# Design review of a minibinder against a DUF1896 family protein

The target was a DUF1896 family protein from Muribaculaceae.

Target sequence: MKNTPDAYERYLSTYLSNNNYPEAEDLSFITARADQAYDVFCEARRGGVDVSTAEELALIALMQGYQGESFDDLVREILFDYCPEEGYDFFISDMEDRLEDYREQYSPDKYPPYSAEYEAFKTELLGVIDDYFTTYLPTE

Starting minibinder sequence: PNVEEFIKFLSSVILDFAKTNPEGAEELFEEISEIIEEIISNPDLSEDEIVKKLFKIFKIYMKYEKQQ

A model of the two together, with the target as the first chain:
Amino acid sequence: MKNTPDAYERYLSTYLSNNNYPEAEDLSFITARADQAYDVFCEARRGGVDVSTAEELALIALMQGYQGESFDDLVREILFDYCPEEGYDFFISDMEDRLEDYREQYSPDKYPPYSAEYEAFKTELLGVIDDYFTTYLPTE
Amino acid sequence: PNVEEFIKFLSSVILDFAKTNPEGAEELFEEISEIIEEIISNPDLSEDEIVKKLFKIFKIYMKYEKQQ
Repeated sequence: MKNTPDAYERYLSTYLSNNNYPEAEDLSFITARADQAYDVFCEARRGGVDVSTAEELALIALMQGYQGESFDDLVREILFDYCPEEGYDFFISDMEDRLEDYREQYSPDKYPPYSAEYEAFKTELLGVIDDYFTTYLPTE
Repeated sequence: PNVEEFIKFLSSVILDFAKTNPEGAEELFEEISEIIEEIISNPDLSEDEIVKKLFKIFKIYMKYEKQQ
């Protein structure tokens, strides 16, 4: 789809209406959420992420709380910088012993995107995943 | 990581890379060929040693993938 604020508004609005969510009538909420998704898209693109992957990241932010971002989705978002998509399931499986406690802690209700709690949780999880790859790929 | 599964993963992503970037794949194969030879020529390598070499191959692959 087009990766613009208007396109994200239409996508979210249509989803909420089709599933009878009361937020379908809340234009301020829809606009704010669409602008957040567009910021995610633009930031990913500035970081060199391809259009398709940047769109996936934006849609995750757009649909927060309605389709449920899983813990594995969050890990996959972080893994983007460490391996190709084909490797996500392999590395998640191989590092599960390191992820287990974080998987048990995570819930979208406790860690809404762009909250301080979410950013702190994501930062800790990033550290765990980075340590895994640094264990096998020391740079120095 | 399991050696057999890691080899399957690396083979898959390197073959996919070669389909989309044949010239880059030639450079990639040249750069990893010594590591592959080390694995094949040394049948007494432990699983840990093999895994470390496979991660070196993965690091080189990621370098070429990022340039794509």

Every structure and effect described here came from a computer prediction, not from a measurement.

## The faces of binder helices 1 and 3

The first mutant, p.Val13Lys/p.Val51Trp, took the starting design as its template. Binder Val13, in helix 1, had rested against target Glu86, and binder Val51, in helix 3, against target Tyr136. The mutant ranked far worse and could not be placed reliably on the target. Either larger side chain may have crowded a site that suited valine, but their effects could not be separated.

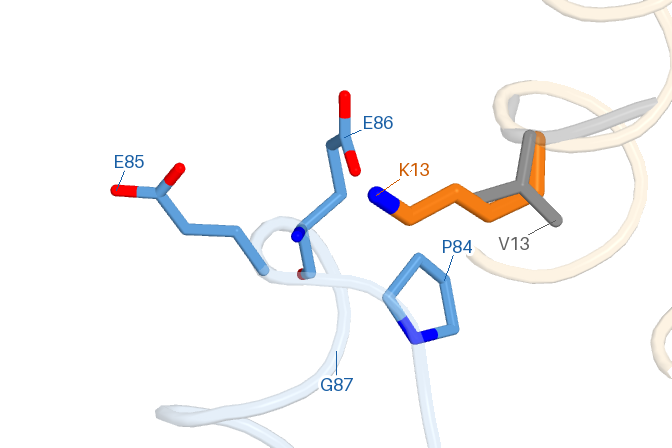
Binder p.Val13Lys is laid onto the earlier design's pose near target Pro84, Glu85, Glu86 and Gly87, with the old side chain gray, the new one orange and target residues blue. The close-ups each come from a single predicted structure, whose polar contacts are dashed; the description keeps to bonds found in a majority of the models.

In p.Phe6Ile, a branched aliphatic side chain replaced the helix 1 ring that lay against target Phe90. The modelled interaction got weaker, and no dependable arrangement of the two chains emerged. Since isoleucine is also hydrophobic, the reach or flat shape of the ring probably mattered.

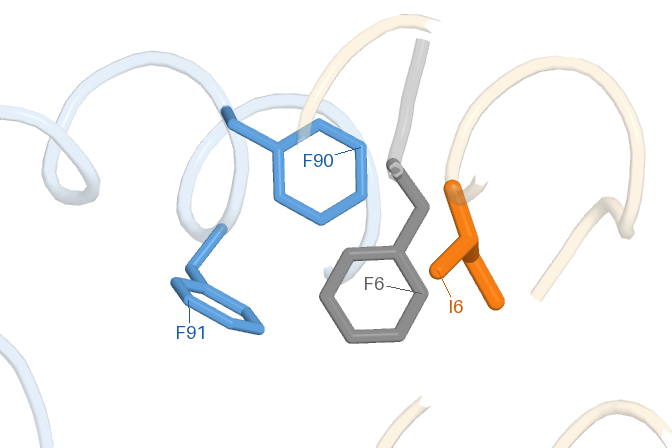
Binder p.Phe6Ile is shown with target Phe90 and Phe91.

The substitution p.Phe6Gln put a polar amide at the same contact with target Phe90. This brought a large predicted loss and left the binder's position uncertain. Glutamine is costly to bury without hydrogen-bond partners, which could explain why it fared worse than isoleucine beside an aromatic surface.

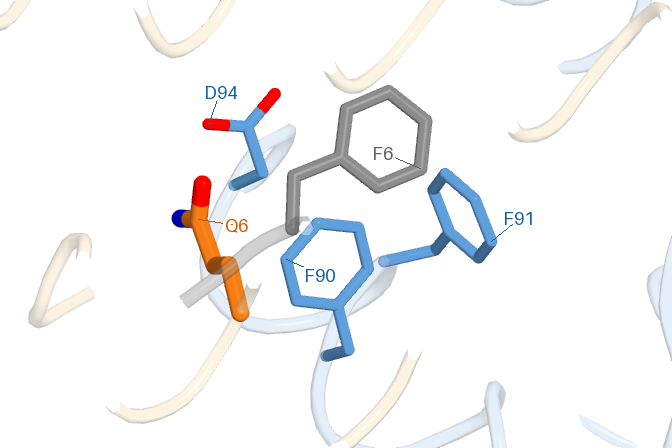
Binder p.Phe6Gln is shown with target Phe90, Phe91 and Asp94.

Three binder rings changed in p.Phe6Tyr/p.Phe55Leu/p.Phe58Tyr. Phe6 had met target Phe90, while in helix 3 Phe55 had nestled among target Phe91, Tyr132, Tyr136 and Leu137, and Phe58 had covered target Cys83, Pro84 and Phe91. The combination underperformed badly in silico, yielding no trustworthy complex. Added hydroxyls in nonpolar surroundings or the smaller side chain at position 55 could each have contributed.

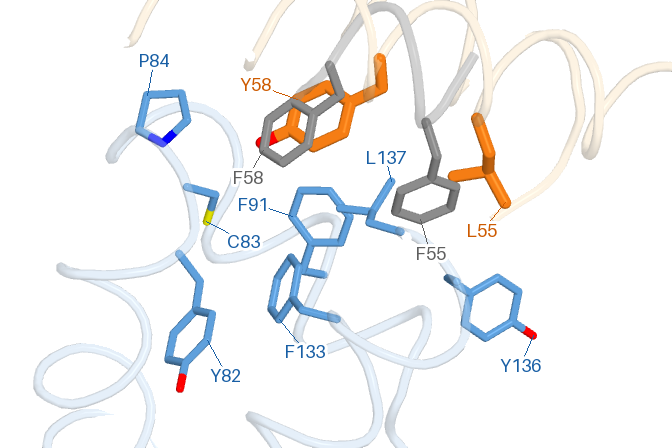
Binder p.Phe58Tyr and p.Phe55Leu appear among target Tyr82, Cys83, Pro84, Phe91, Phe133, Tyr136 and Leu137.

The mutant p.Pro1Ser/p.Tyr61Arg altered the binder's first residue, which had touched target Asp94 and Tyr136, and a helix 3 tyrosine that only grazed target Pro84. Predicted binding was sharply reduced, and new contacts could not be assigned. Both substitutions made the binder more polar, so lost nonpolar contact was a plausible cause.

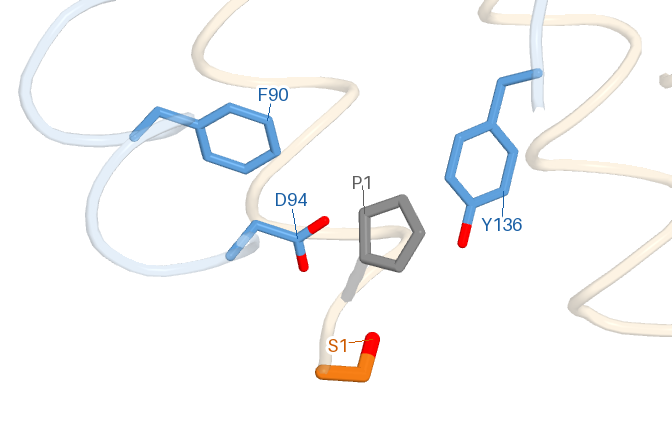
Binder p.Pro1Ser is overlaid on the earlier design's pose beside target Phe90, Asp94 and Tyr136.

Tried alone, p.Phe58Tyr added just a hydroxyl to the binder ring that sat on target Cys83, Pro84 and Phe91. It ranked far below the template, with no settled placement. The site may have had neither room for a longer side chain nor a partner for its polar tip. This substitution could have been enough to sink the earlier triple mutant, though that did not clear the other two.

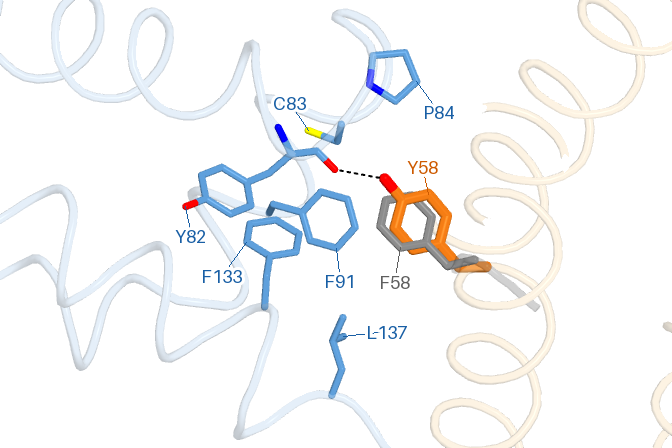
Binder p.Phe58Tyr is shown with target Tyr82, Cys83, Pro84, Phe91, Phe133 and Leu137.

## The binder's N-terminus and the surface around target Tyr136

In p.Pro1Val/p.Lys52Arg, valine replaced the binder proline next to target Asp94 and Tyr136, and arginine replaced a helix 3 lysine that had no lasting contact. The pair outperformed the starting design in silico and became the template. Binder Val1 lay against target Phe90 and Asp94, with a backbone hydrogen bond to the latter, while binder Arg52 brushed target Thr135 and Tyr136. Removing the proline ring may have let the terminus settle more favorably, but neither substitution could be credited alone.

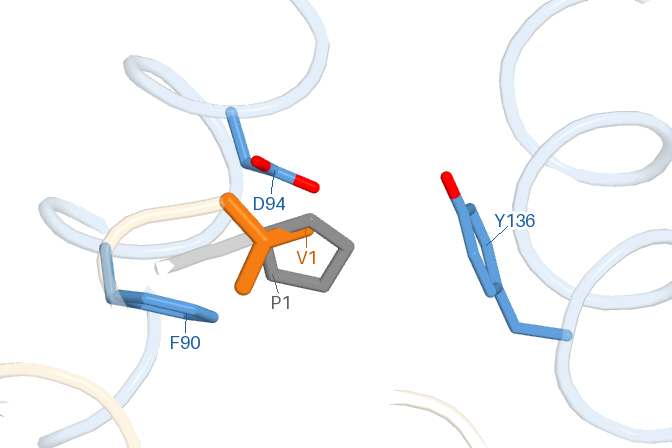
Binder p.Pro1Val is shown with target Phe90, Asp94 and Tyr136.

The mutant p.Arg52Met/p.Lys59Leu removed two positive charges from this new template. Binder Arg52 had lightly touched target Thr135 and Tyr136, and binder Lys59 had leaned on target Leu137 while hydrogen bonding to the backbone of target Pro138. The modelled interaction became much weaker, and its geometry was unresolved. The target is rich in acidic residues, so lost charge attraction was one possibility, and a poor fit of the nonpolar replacements was another.

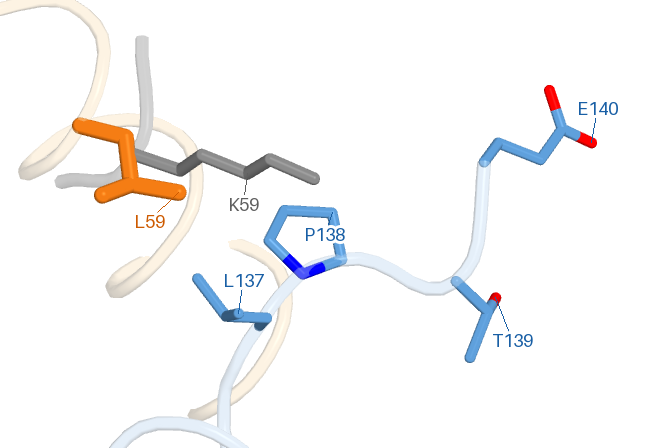
Binder p.Lys59Leu appears beside target Leu137, Pro138, Thr139 and Glu140.

With p.Phe55Met, a flexible thioether took the place of the binder ring surrounded by target Phe91, Tyr132, Tyr136 and Leu137. The result was a predicted loss, without a reliable structure to inspect. Methionine probably filled this largely aromatic site less well than a rigid, flat ring did.

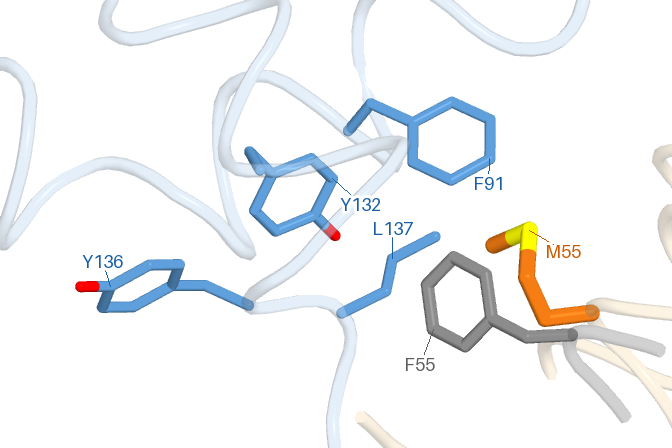
Binder p.Phe55Met is shown among target Phe91, Tyr132, Tyr136 and Leu137.

The substitutions p.Val1Arg/p.Asn2Phe/p.Asp16His changed the binder's N-terminal loop and helix 1. Val1 had engaged target Phe90 and Asp94, Asn2 had skimmed target Phe90, and Asp16 had sat near the like charge of target Glu86. This mutant ranked worse, and its placement was doubtful. Although the charge changes looked complementary to the target, two bulky residues at the terminus may have cost more than any electrostatic benefit.

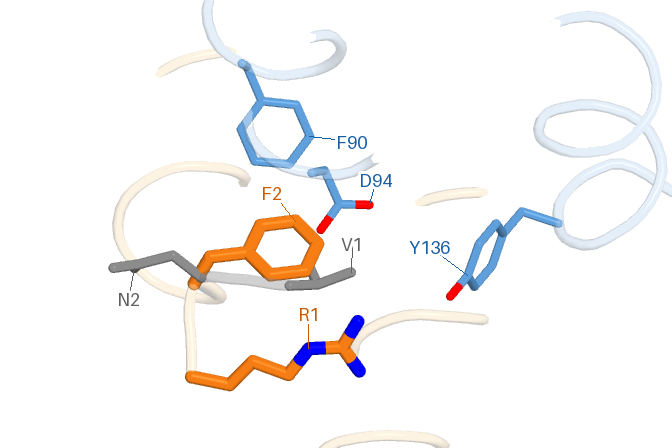
Binder p.Val1Arg and p.Asn2Phe are laid onto the earlier design's pose near target Phe90, Asp94 and Tyr136.

Next came p.Glu5Tyr/p.Asp16Glu/p.Phe55His. Binder Glu5 had lain along target Phe90, binder Asp16 near target Glu86, and binder Phe55 against target Phe91, Tyr132, Tyr136 and Leu137. Predicted binding fell steeply, leaving no credible contacts to read. Histidine's smaller, polar ring was a reasonable suspect, given the sensitivity of position 55 to methionine, but the other substitutions may have shared the blame.

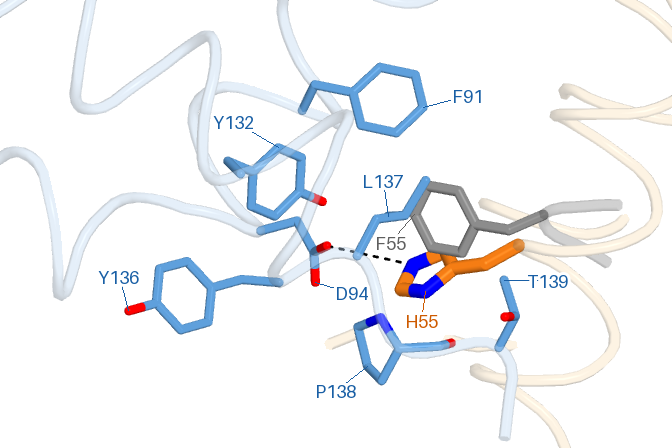
Binder p.Phe55His is shown with target residues including Phe91, Tyr132, Tyr136 and Leu137.

## Around target Pro84, Phe90 and Leu137

The substitution p.Tyr61Arg returned on its own, in a template where binder Tyr61 rested on target Pro84. It underperformed in silico. Arg61 found no stable partner, binder Phe9 lost its contact with target Pro84, and binder Lys59 lost its hydrogen bond to target Pro138. Binder Val51 and Phe55 gained contacts with target Tyr136 and Phe133, respectively, apparently without making up the difference. Aromatic rings sit well against proline, and the tyrosine may have steadied this edge of the interface.

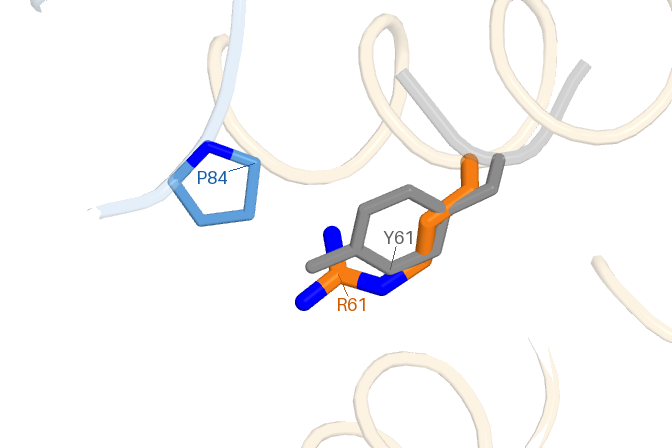
Binder p.Tyr61Arg is shown with target Pro84.

In p.Phe9Trp/p.Val13Tyr/p.Phe55Leu, two helix 1 side chains grew and one in helix 3 shrank. Binder Phe9 had spanned target Pro84, Glu86, Gly87 and Phe91, binder Val13 had met target Glu86, and binder Phe55 had occupied its site between target Phe91 and Tyr136. A large predicted loss followed, with no convincing complex. The bigger rings might have held helix 1 away from the target, and losing the ring at position 55 might have added to the damage.

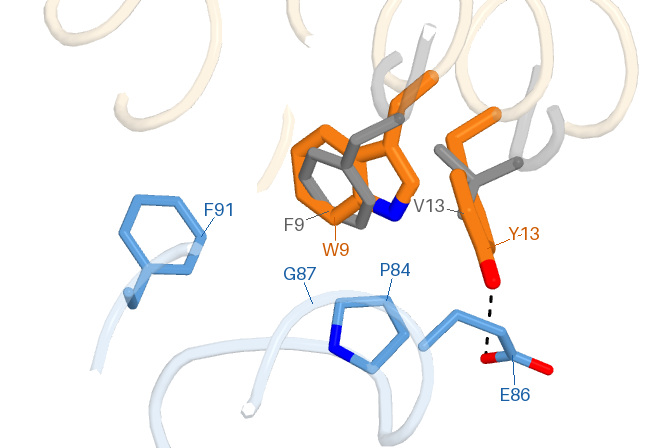
Binder p.Phe9Trp and p.Val13Tyr appear with target Pro84, Glu86, Gly87 and Phe91.

The mutant p.Val1Ile/p.Phe6Met/p.Ile40Val kept all three binder positions hydrophobic. Val1 had contacted target Phe90 and Asp94, Phe6 had contacted target Phe90, and Ile40, in helix 2, had made no consistent contact. The modelled interaction weakened, and the binder's orientation was unclear. This agreed with the other losses seen on replacing Phe6, though methionine's part was not isolated.

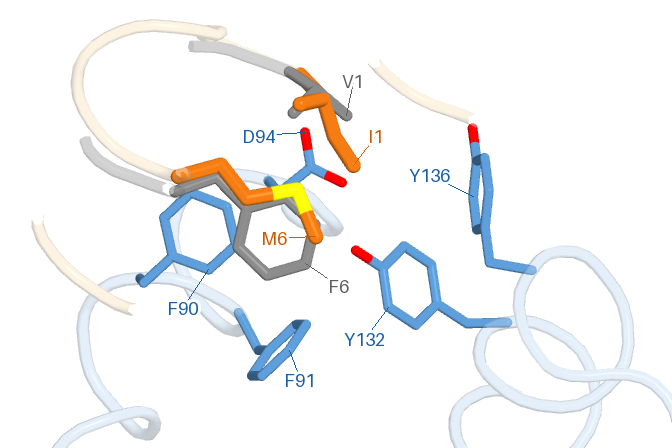
Binder p.Val1Ile and p.Phe6Met are shown with target Phe90, Phe91, Asp94, Tyr132 and Tyr136.

A charge reversal, p.Lys59Glu, changed the binder residue that touched target Leu137 and hydrogen bonded to the backbone of target Pro138. Predicted binding was essentially unchanged, and the template kept its lysine. Glu59 still lay against target Leu137 but lacked the hydrogen bond, suggesting that neither that bond nor a positive charge here was essential. The earlier loss with p.Arg52Met/p.Lys59Leu therefore more likely arose from position 52, from leucine itself or from the combination.

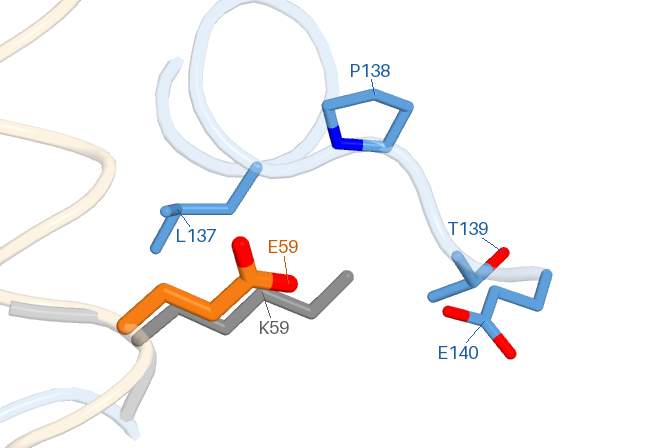
Binder p.Lys59Glu appears beside target Leu137, Pro138, Thr139 and Glu140.

The substitution p.Phe58Leu put a smaller aliphatic side chain where the binder ring had touched target Cys83, Pro84, Phe91 and, in this template, Leu137. It ranked far better and was carried forward. Leu58 retained the contacts with target Cys83 and Phe91. In helix 1, binder Phe6 newly reached target Phe91, Phe9 reached target Phe90 and Val13 reached target Pro84, while in helix 3 Lys59 gave up its hydrogen bond to target Pro138. Trimming position 58 probably let helix 1 seat more closely, a reading that also fitted the large loss with the bulkier tyrosine.

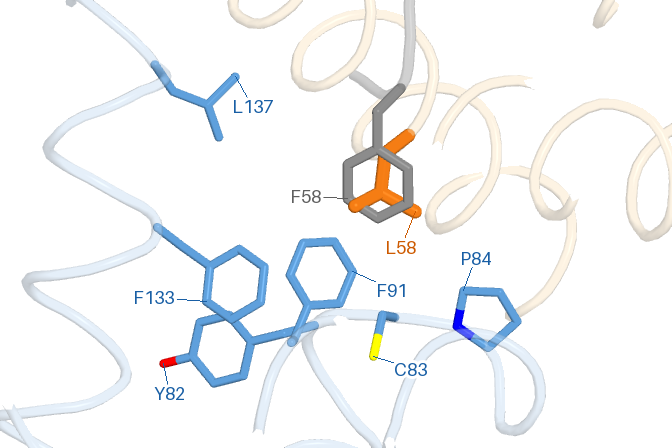
Binder p.Phe58Leu is shown with target Tyr82, Cys83, Pro84, Phe91, Phe133 and Leu137.

The Leu58 template then received p.Val1Met/p.Phe9Ile/p.Asp16Ser. Binder Val1 had touched target Phe90 and Asp94, binder Phe9 had covered target Pro84, Gly87, Phe90 and Phe91, and binder Asp16 had remained close to target Glu86. Together the substitutions gave a predicted gain, and all three entered the template. Met1 kept both neighbors without valine's backbone hydrogen bond, Ile9 sat on target Gly87 and Phe90, and Ser16 had no regular partner. Binder Leu58 gained target Phe133, whereas Phe55 lost target Leu137 and Arg52 lost a hydrogen bond to the backbone of target Thr135. Relief of charge repulsion and a more compact residue over the glycine were both plausible reasons, but neither was tested alone.

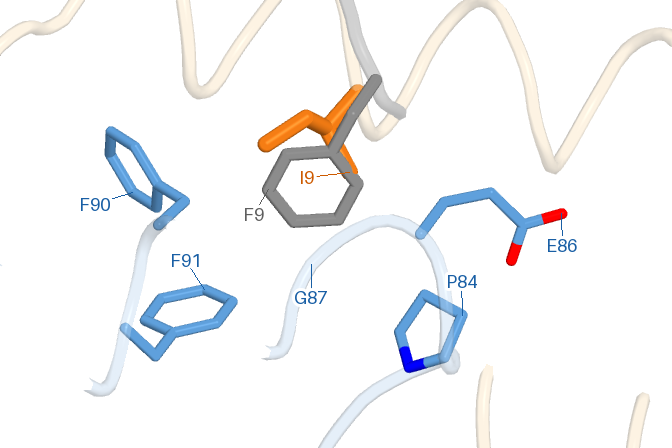
Binder p.Phe9Ile is shown with target Pro84, Glu86, Gly87, Phe90 and Phe91.

In p.Asn2Met, a longer, nonpolar side chain replaced a binder loop residue that only just reached target Phe90. The mutant ranked about level with the template and was not adopted. Met2 made the same glancing contact, so this position was probably too peripheral for added hydrophobicity to matter.

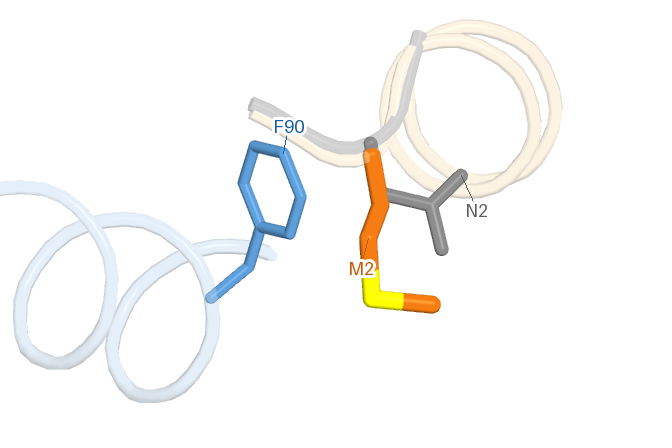
Binder p.Asn2Met is shown with target Phe90.

## The whole interface

The best design overall carried p.Pro1Met/p.Phe9Ile/p.Asp16Ser/p.Lys52Arg/p.Phe58Leu relative to the start. It ranked far better than the starting design, and its interface was predicted with confidence.

Final minibinder sequence: MNVEEFIKILSSVILSFAKTNPEGAEELFEEISEIIEEIISNPDLSEDEIVRKLFKILKIYMKYEKQQ

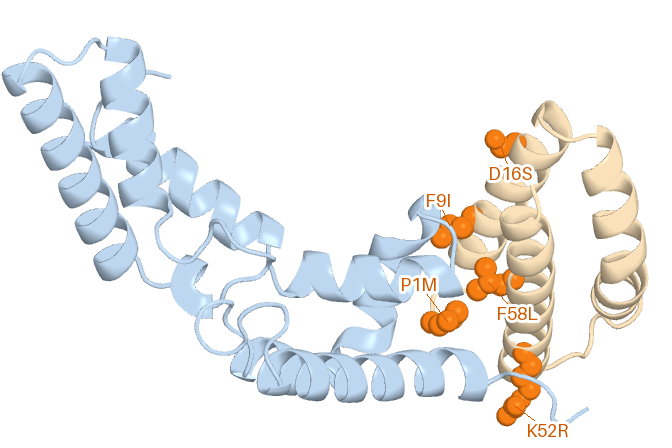
The whole final complex is shown with the target pale blue, the binder pale orange and the side chains that differ from the start as orange spheres.

The predictions favored a closely fitted hydrophobic face on binder helices 1 and 3, covering target Cys83, Pro84, Phe90, Phe91, Tyr132, Phe133 and Tyr136. They preferred phenylalanine at binder position 6, against target Phe90 and Phe91, and at position 55, among target Phe91, Tyr132, Phe133 and Tyr136. Position 58 did best with the smaller, nonpolar leucine, the only gain traced to a single substitution. At position 61, tyrosine was preferred to arginine beside target Pro84.

Support for binder Met1, a compact Ile9, a neutral Ser16 near target Glu86 and Arg52 against target Tyr136 came only from combined substitutions. Binder Glu5, Val13, Val51 and Met62 added further packing, and Lys66 hydrogen bonded to the backbone of target Phe80, but none of these was varied alone. There was some latitude at the binder's edges, where position 2 accepted methionine and position 59 accepted glutamate.

The predictions argued against removing the rings at binder positions 6 and 55, and against adding polar groups at 6 or 58. Less directly, they disfavored larger side chains at 9, 13 and 51 and an acidic residue facing target Glu86. On this surface, they favored hydrophobic side chains sized to each site over added bulk.